# Editing a minibinder against a DUF4393 protein

The target was a DUF4393 domain-containing protein from Alteromonadales. The surface covered by the binder combined a short helical stretch, strands and neighbouring loops, with many charged side chains and some aromatic ones. The binder, 81 residues long, met it mainly through its first two helices.

Target sequence: MTKDLEQKKIDYAVSAAKGIIGAIPAIGPIFAEIIGEIVPNQRVDRIVAVLTELDKRLTATEKASLTSNKYALSLFEDGMYQAARSLSEERNKYIAIFLKGCASLEEDKFSIKKKLFFILEDLTDLDIEILLGMEHRSGHIRYKLTPRSVTYGEYNRLDELQKFEYDSAKEAWDLHLSTLQRHGLIEPEYEQLDEREPNRHLDEKTGMPRIIDYNVTSLGKVFIRSIGHEIWKLR

Starting binder: MTAAEYKEKIEILIEELEEVKEMIKNGEGDEEELIDFRNFLLDELAQARERKKRAAIREYRAAKGGGGDDDPAALAAALAV

Computed backbone of the complex, before any changes:
């Protein structure tokens, strides 16, 4: 990109984000530095989109409090880098909503907010959809996202390639679940011992307790609210 | 999950099932996919009902303290909820 084109990119980005940069002067130098590092222009547009969403959501009081809030500004910088890597409008909204929730961030809450924001960056959009489907108990979302199950007889009639594709799909699904579990957002529910049927609780393949469902944890519910979604049991 | 929590899951599944049945009846959407979704929901519902039954039995036995045999009438009442 020529020097003249690079300056036009910067001028465009500053013009598009002028409202929030003018209201929160502390982000101006950070924004300019990040914009200058970013190629291609699509990444600049992604950052501008997130800042535009954030500008719509922040009150004047929240914008004023951000000017001197080093904890919130640290997360805003992280957010601009996340936005540059965003591939969806939904993720842009999640980032903006999360940062709005940090507008009055206090020192004693910074560590947990930074960890939650890192979790947002580490999860794919599909991981988040799966998590939301679990919290809302939506059969439609689970049907859409869960790999199709076949009976034992149906599996045995598959050829070798079909079996490989089926097994691979189930393993990919398990990877999404293990990712959510590793972050503490969901936890397995295990088959409980029934003294009258003592082997029912064990998975025959692994010898471990059989997993019968997954439940969203309290941390998972905090995360879901942090990205602007309702939780199922509000009280 | 408790028996009460499974009851809530069952109620949601029944609502979804009734919605998809109405869509099939009215010819709304892709019929083949809706039928497959209906069958998915029926399977989920059957599993939830079985798990509710087991949870209710465990809760009944825990509440009575683990001593003695089950009282068939009391167990039947617990399962009817």
């Amino acid at each position: 990109m020529t020097k003249d084109l690079e300056q036009k990119k910067i001028d465009y980005a500053v013009s598009a984000a002028k409202g929030i940069i003018g209201a929160i002067p502390a982000i101006g130098p950070i924004f300019a530095e990040i914009i200058g590092e970013i190629v291609p222009n699509q990444r600049v547009d992604r950052i501008v989109a997130v800042l535009t969403e954030l500008d719509k959501r922040l009150t004047a009081t929240e914008k004023a409090s951000l000017t001197s809030n080093k904890y919130a500004l640290s997360l805003f910088e992280d957010g601009m880098y996340q936005a540059a890597r965003s591939l969806s409008e939904e993720r842009n909204k999640y980032i903006a909503i999360f940062l709005k929730g940090c507008a009055s961030l206090e020192e004693d809450k910074f560590s947990i907010k930074k960890k939650l924001f890192f979790i947002l960056e580490d999860l794919t959009d599909l991981d988040i959809e799966i998590l939301l489907g679990m919290e809302h108990r939506s059969g439609h979302i689970r049907y859409k996202l869960t790999p199709r199950s076949v009976t034992y007889g149906e599996y045995n009639r598959l050829d070798e390639l079909q079996k490989f594709e089926y097994d691979s799909a189930k393993e990919a699904w398990d990877l999404h679940l293990s990712t959510l579990q590793r972050h503490g957002l969901i936890e397995p529910e295990y088959e409980q011992l029934d003294e009258r049927e003592p082997n029912r609780h064990l998975d025959e393949k692994t010898g471990m307790p059989r997993i019968i469902d997954y439940n969203v944890t309290s941390l998972g519910k905090v995360f879901i609210r942090s990205i602007g979604h309702e939780i199922w049991k509000l009280r | 999950m408790t028996a009460a929590e499974y009851k809530e899951k069952i109620e949601i599944l029944i609502e979804e099932l009734e919605e998809v049945k109405e869509m099939i009846k009215n010819g709304e959407g892709d019929e083949e996919e809706l039928i497959d979704f209906r069958n998915f929901l029926l399977d989920e519902l059957a599993q939830a009902r079985e798990r509710k039954k087991r949870a209710a039995i465990r809760e009944y036995r825990a509440a009575k303290g683990g001593g003695g045999d089950d009282d068939p009438a009391a167990l039947a009442a617990a399962l009817a909820v």

All structures were computed rather than measured, and every statement about binding is a prediction drawn from a modeled interface. Each trial made one edit to the binder and was compared with the reference, the best design up to that point.

## Trial 1: D70W

With D70W, the design ranked about the same, and the reference stayed. The binder's Asp70, in the loop after helix 2, had formed a salt bridge with the target's Arg196, whereas tryptophan found no lasting partner. That ion pair therefore seemed dispensable.

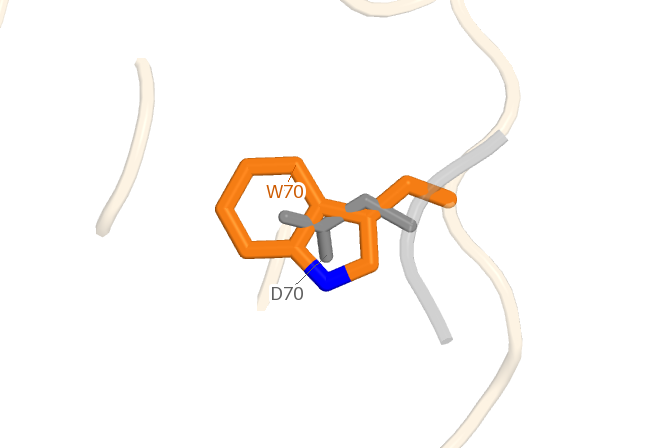
D70W, with the old binder laid onto the new pose and no target residue near enough to draw; close-ups show the old side chain gray, the new one orange and target residues blue. These views use one predicted model apiece and draw its polar contacts as dashes; the discussion ignores those that don't recur across predictions.

## Trial 2: F37L

F37L ranked far better and became the reference. In binder helix 2, Phe37 had rested against the target's Gly139, His140 and Tyr143; leucine kept only the latter two. Elsewhere, binder Glu5 and Glu8 gained contacts around target Trp232 to Arg235, while binder Met1 lost a backbone hydrogen bond. A smaller hydrophobic group may have fitted the target helix more comfortably, but the contacts alone did not explain so large a gain.

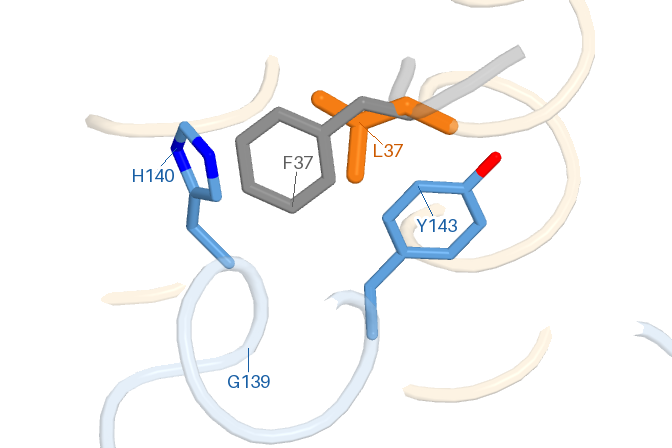
F37L beside target Gly139, His140 and Tyr143.

## Trial 3: K9E

The K9E variant outperformed the reference in silico and replaced it. Lys9, in binder helix 1, had held a positive charge near the target's Arg142. Glutamate formed salt bridges with both Arg142 and its neighbour Arg137, and binder Tyr6 gained a hydrogen bond to target Asp213. Turning repulsion into attraction probably outweighed the loss of a salt bridge between binder Asp36 and target Arg148.

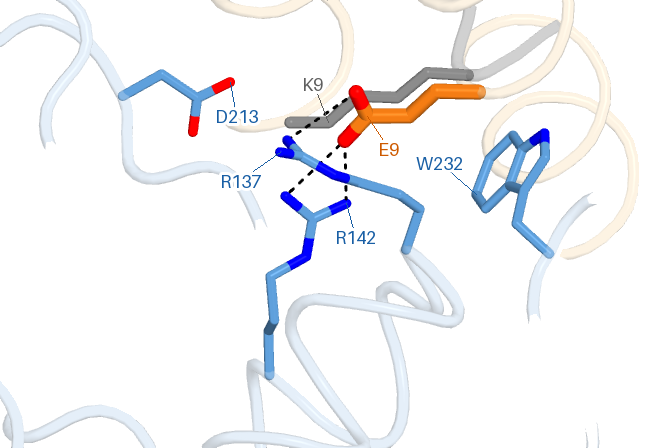
K9E among target Arg137, Arg142, Asp213 and Trp232.

## Trial 4: A4L

A4L left predicted binding essentially unchanged and was set aside. Neither alanine nor leucine at this helix 1 position touched the target consistently, so the added hydrophobic surface apparently had nothing to cover.

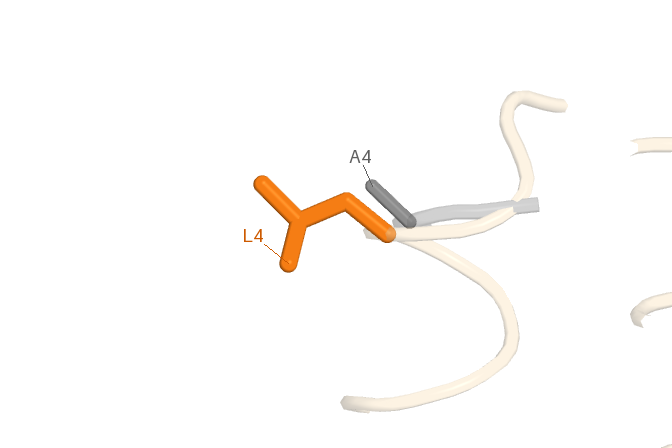
A4L, with no target residue close enough to draw.

## Trial 5: E5D

E5D ranked level with the reference and was not kept. Glu5, in binder helix 1, had only grazed the target's Trp232. The shorter aspartate paired with target Lys233 instead, to no evident benefit; exposed salt bridges often add little because water already accommodates both charges.

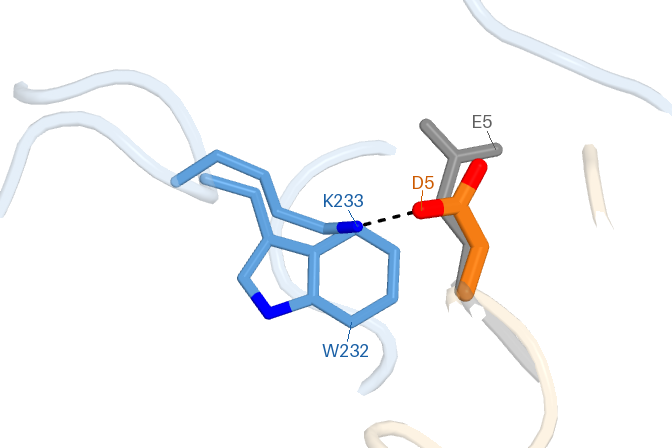
E5D near target Trp232 and Lys233.

## Trial 6: E5K

Reversing the same charge with E5K made no clear difference in silico, and Glu5 stayed. Lysine lay against the target's Trp232, which glutamate had just brushed. Since either charge served equally, the position appeared tolerant.

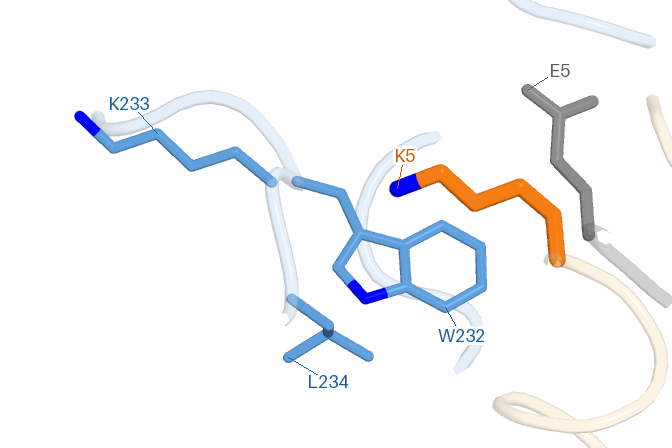
E5K near target Trp232, Lys233 and Leu234.

## Trial 7: E16R

E16R ranked far worse and was discarded. Glu16, in binder helix 1, had nestled against the target's Ser138 and Gly139, hydrogen bonding to the serine and to the glycine backbone. The arginine variant could not be placed reliably on the target, so its contacts were unknown. A carboxylate suits backbone NH groups at the start of a helix, and a long, positive hydrogen-bond donor probably could not take over that role.

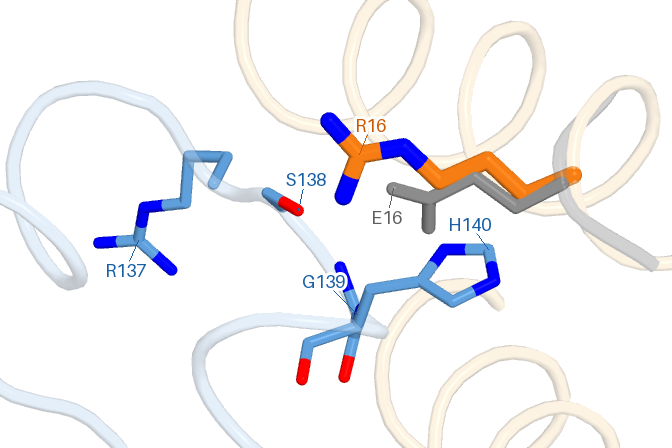
E16R, laid onto the earlier design's pose, beside target Arg137, Ser138, Gly139 and His140.

## Trial 8: L41A

The L41A design was predicted to bind more weakly and was dropped. Leu41, in binder helix 2, had covered the target's Gly139, and alanine made no stable contact. Glycine has no side chain to offer, so the binder likely had to supply the bulk to close this gap.

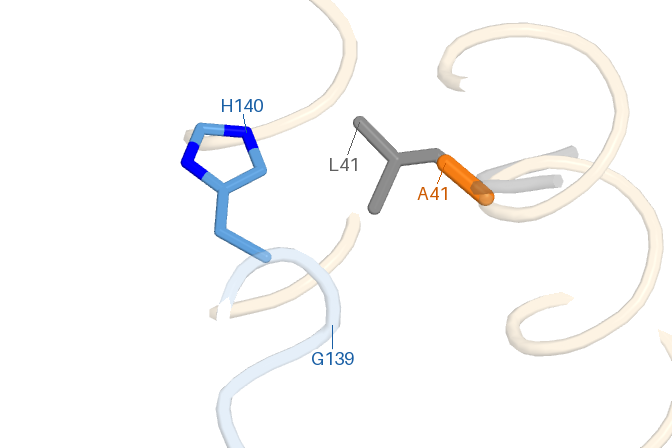
L41A opposite target Gly139 and His140.

## Trial 9: R54H

R54H was predicted to bind more tightly and became the reference. Arg54, in binder helix 2, had lain against the target's Glu191 and Ile212, forming a salt bridge with the glutamate. Histidine gave up the bridge but still touched both residues, and it also reached target Gln192 and hydrogen bonded to its backbone. Binder Met1, Tyr6 and Phe40 gained contacts too. A compact ring with a well-placed hydrogen bond seemed worth more here than a flexible ion pair.

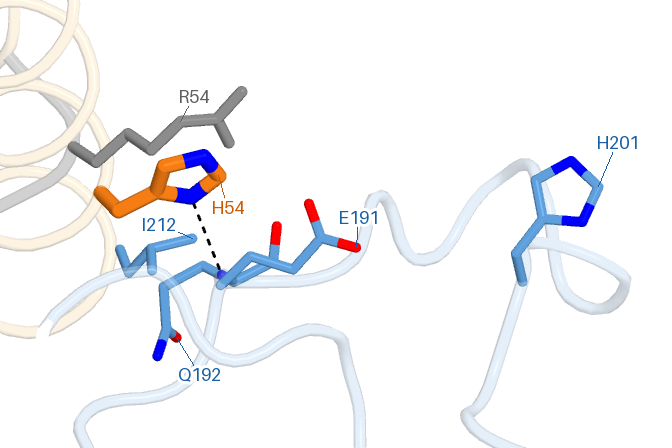
R54H among target Glu191, Gln192, His201 and Ile212.

## Trial 10: M1T

M1T underperformed in silico, so methionine remained. At the binder's N-terminus, Met1 had contacted the target's Arg137, Asn215 and Trp232, with its backbone hydrogen bonded to Glu189. Threonine instead made hydrogen bonds to Arg137 and Asn215, while binder Tyr6 and Arg51 lost contacts with target Glu189 and Ile212, respectively. The new polar bonds apparently could not replace the packing of a long nonpolar chain.

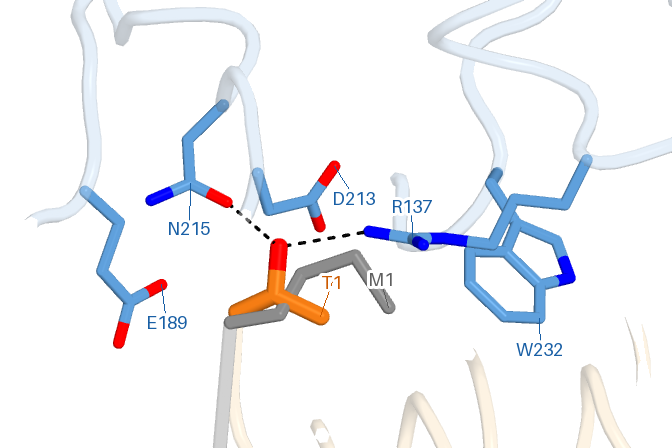
M1T among target Arg137, Glu189, Asp213, Asn215 and Trp232.

## Trial 11: P72D

After P72D the ranking hardly moved, and the reference stood. Pro72, in binder helix 3, had made only glancing contact with the target's Arg196. Aspartate formed no persistent contact despite its complementary charge, suggesting that this position lay outside the working interface.

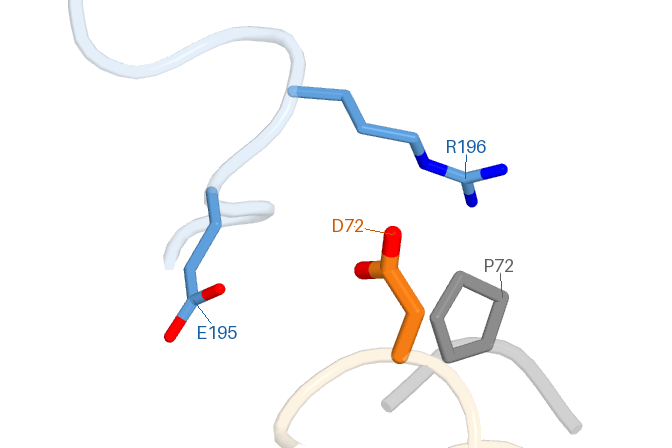
P72D near target Glu195 and Arg196.

## Trial 12: E9L

E9L ranked worse and was not carried forward. Leucine still leaned on the target's Arg137 but lost glutamate's salt bridges to Arg137 and Arg142. Binder Tyr6 also lost its hydrogen bond to target Asp213. Filling the space without supplying the charge appeared insufficient.

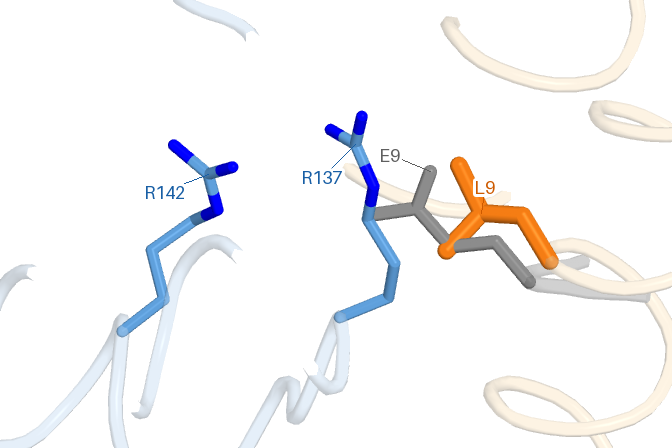
E9L beside target Arg137 and Arg142.

## Trial 13: E9R

With E9R, the binder was predicted to bind more weakly, and Glu9 was retained. Arginine formed a salt bridge with the target's Asp213, but it gave up glutamate's pairing with the target arginines and brought a positive charge near Arg142. Lysine, leucine and arginine had now all trailed glutamate, which pointed to a preference for negative charge.

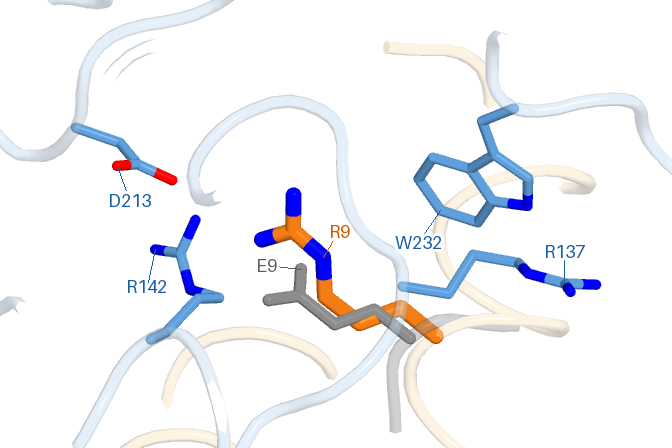
E9R among target Arg137, Arg142, Asp213 and Trp232.

## Trial 14: E50Q

E50Q performed on a par with the reference in silico and was not adopted. Glu50, in binder helix 2, had paired with the target's Arg210 while sitting near the like-charged Glu191. Neutral glutamine engaged neither, so the lost attraction and relieved repulsion may have cancelled.

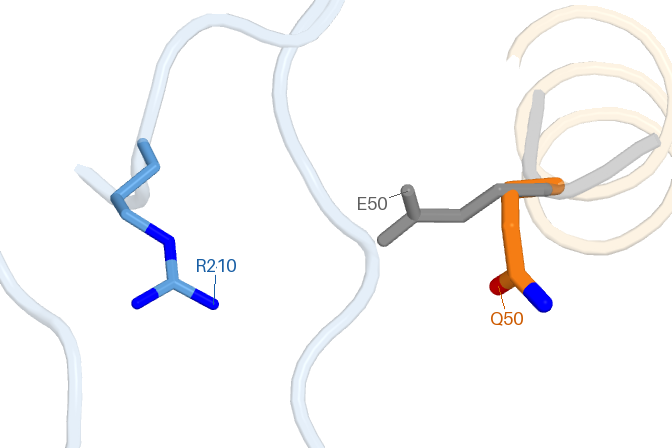
E50Q near target Arg210.

## Trial 15: F40M

The F40M variant underperformed in silico and was rejected. Phe40, in binder helix 2, had lain across the target's Arg142, Tyr143 and Thr146. Methionine kept Tyr143 and reached Gly139 but left the others, and binder Asp36 lost its hydrogen bond to Tyr143. A broad, rigid ring probably covered this helical face better than a flexible chain.

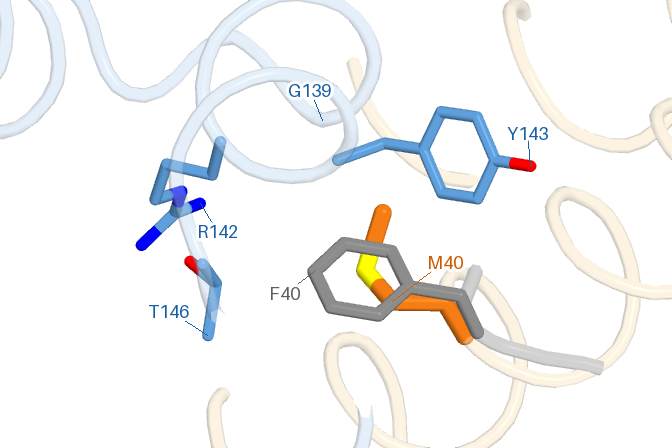
F40M beside target Gly139, Arg142, Tyr143 and Thr146.

## Trial 16: E8M

E8M produced no real change in ranking and was left out. Glu8, in binder helix 1, had rested on the target's Trp232. Methionine kept that contact and extended to Leu234, while binder Glu5 slipped off Trp232. Extra hydrophobic contact at this edge seemed to bring no net gain.

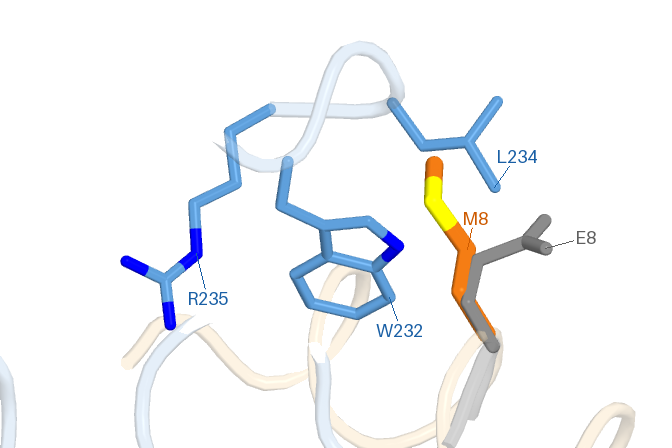
E8M near target Trp232, Leu234 and Arg235.

## What the target wants from a binder

The best design carried F37L, K9E and R54H. It ranked far better than the start, and its interface was predicted with confidence.

Final binder: MTAAEYKEEIEILIEELEEVKEMIKNGEGDEEELIDLRNFLLDELAQARERKKHAAIREYRAAKGGGGDDDPAALAAALAV

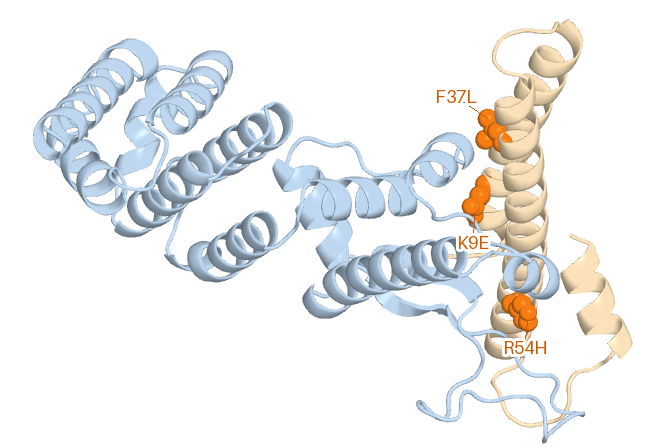
The final complex, with the target pale blue, the binder pale orange and side chains that differ from the start as orange spheres.

On binder helix 1, the predictions favored glutamate at position 9, facing target Arg137 and Arg142, and at position 16, hydrogen bonded to target Ser138 and Gly139. On helix 2, they favored hydrophobic residues sized to the target's short helix: leucine over phenylalanine at 37, an aromatic ring at 40 and leucine's reach at 41. They also preferred histidine at 54, bonded to the backbone of target Gln192, and the long nonpolar methionine at position 1.

The predictions argued against positive charge at binder positions 9 and 16, losing the acid at 9, shortening the side chains at 1 or 41, and giving up the ring at 40. Positions 4, 5, 8, 50, 70 and 72 were indifferent to the edits tried, even when a salt bridge was made or broken.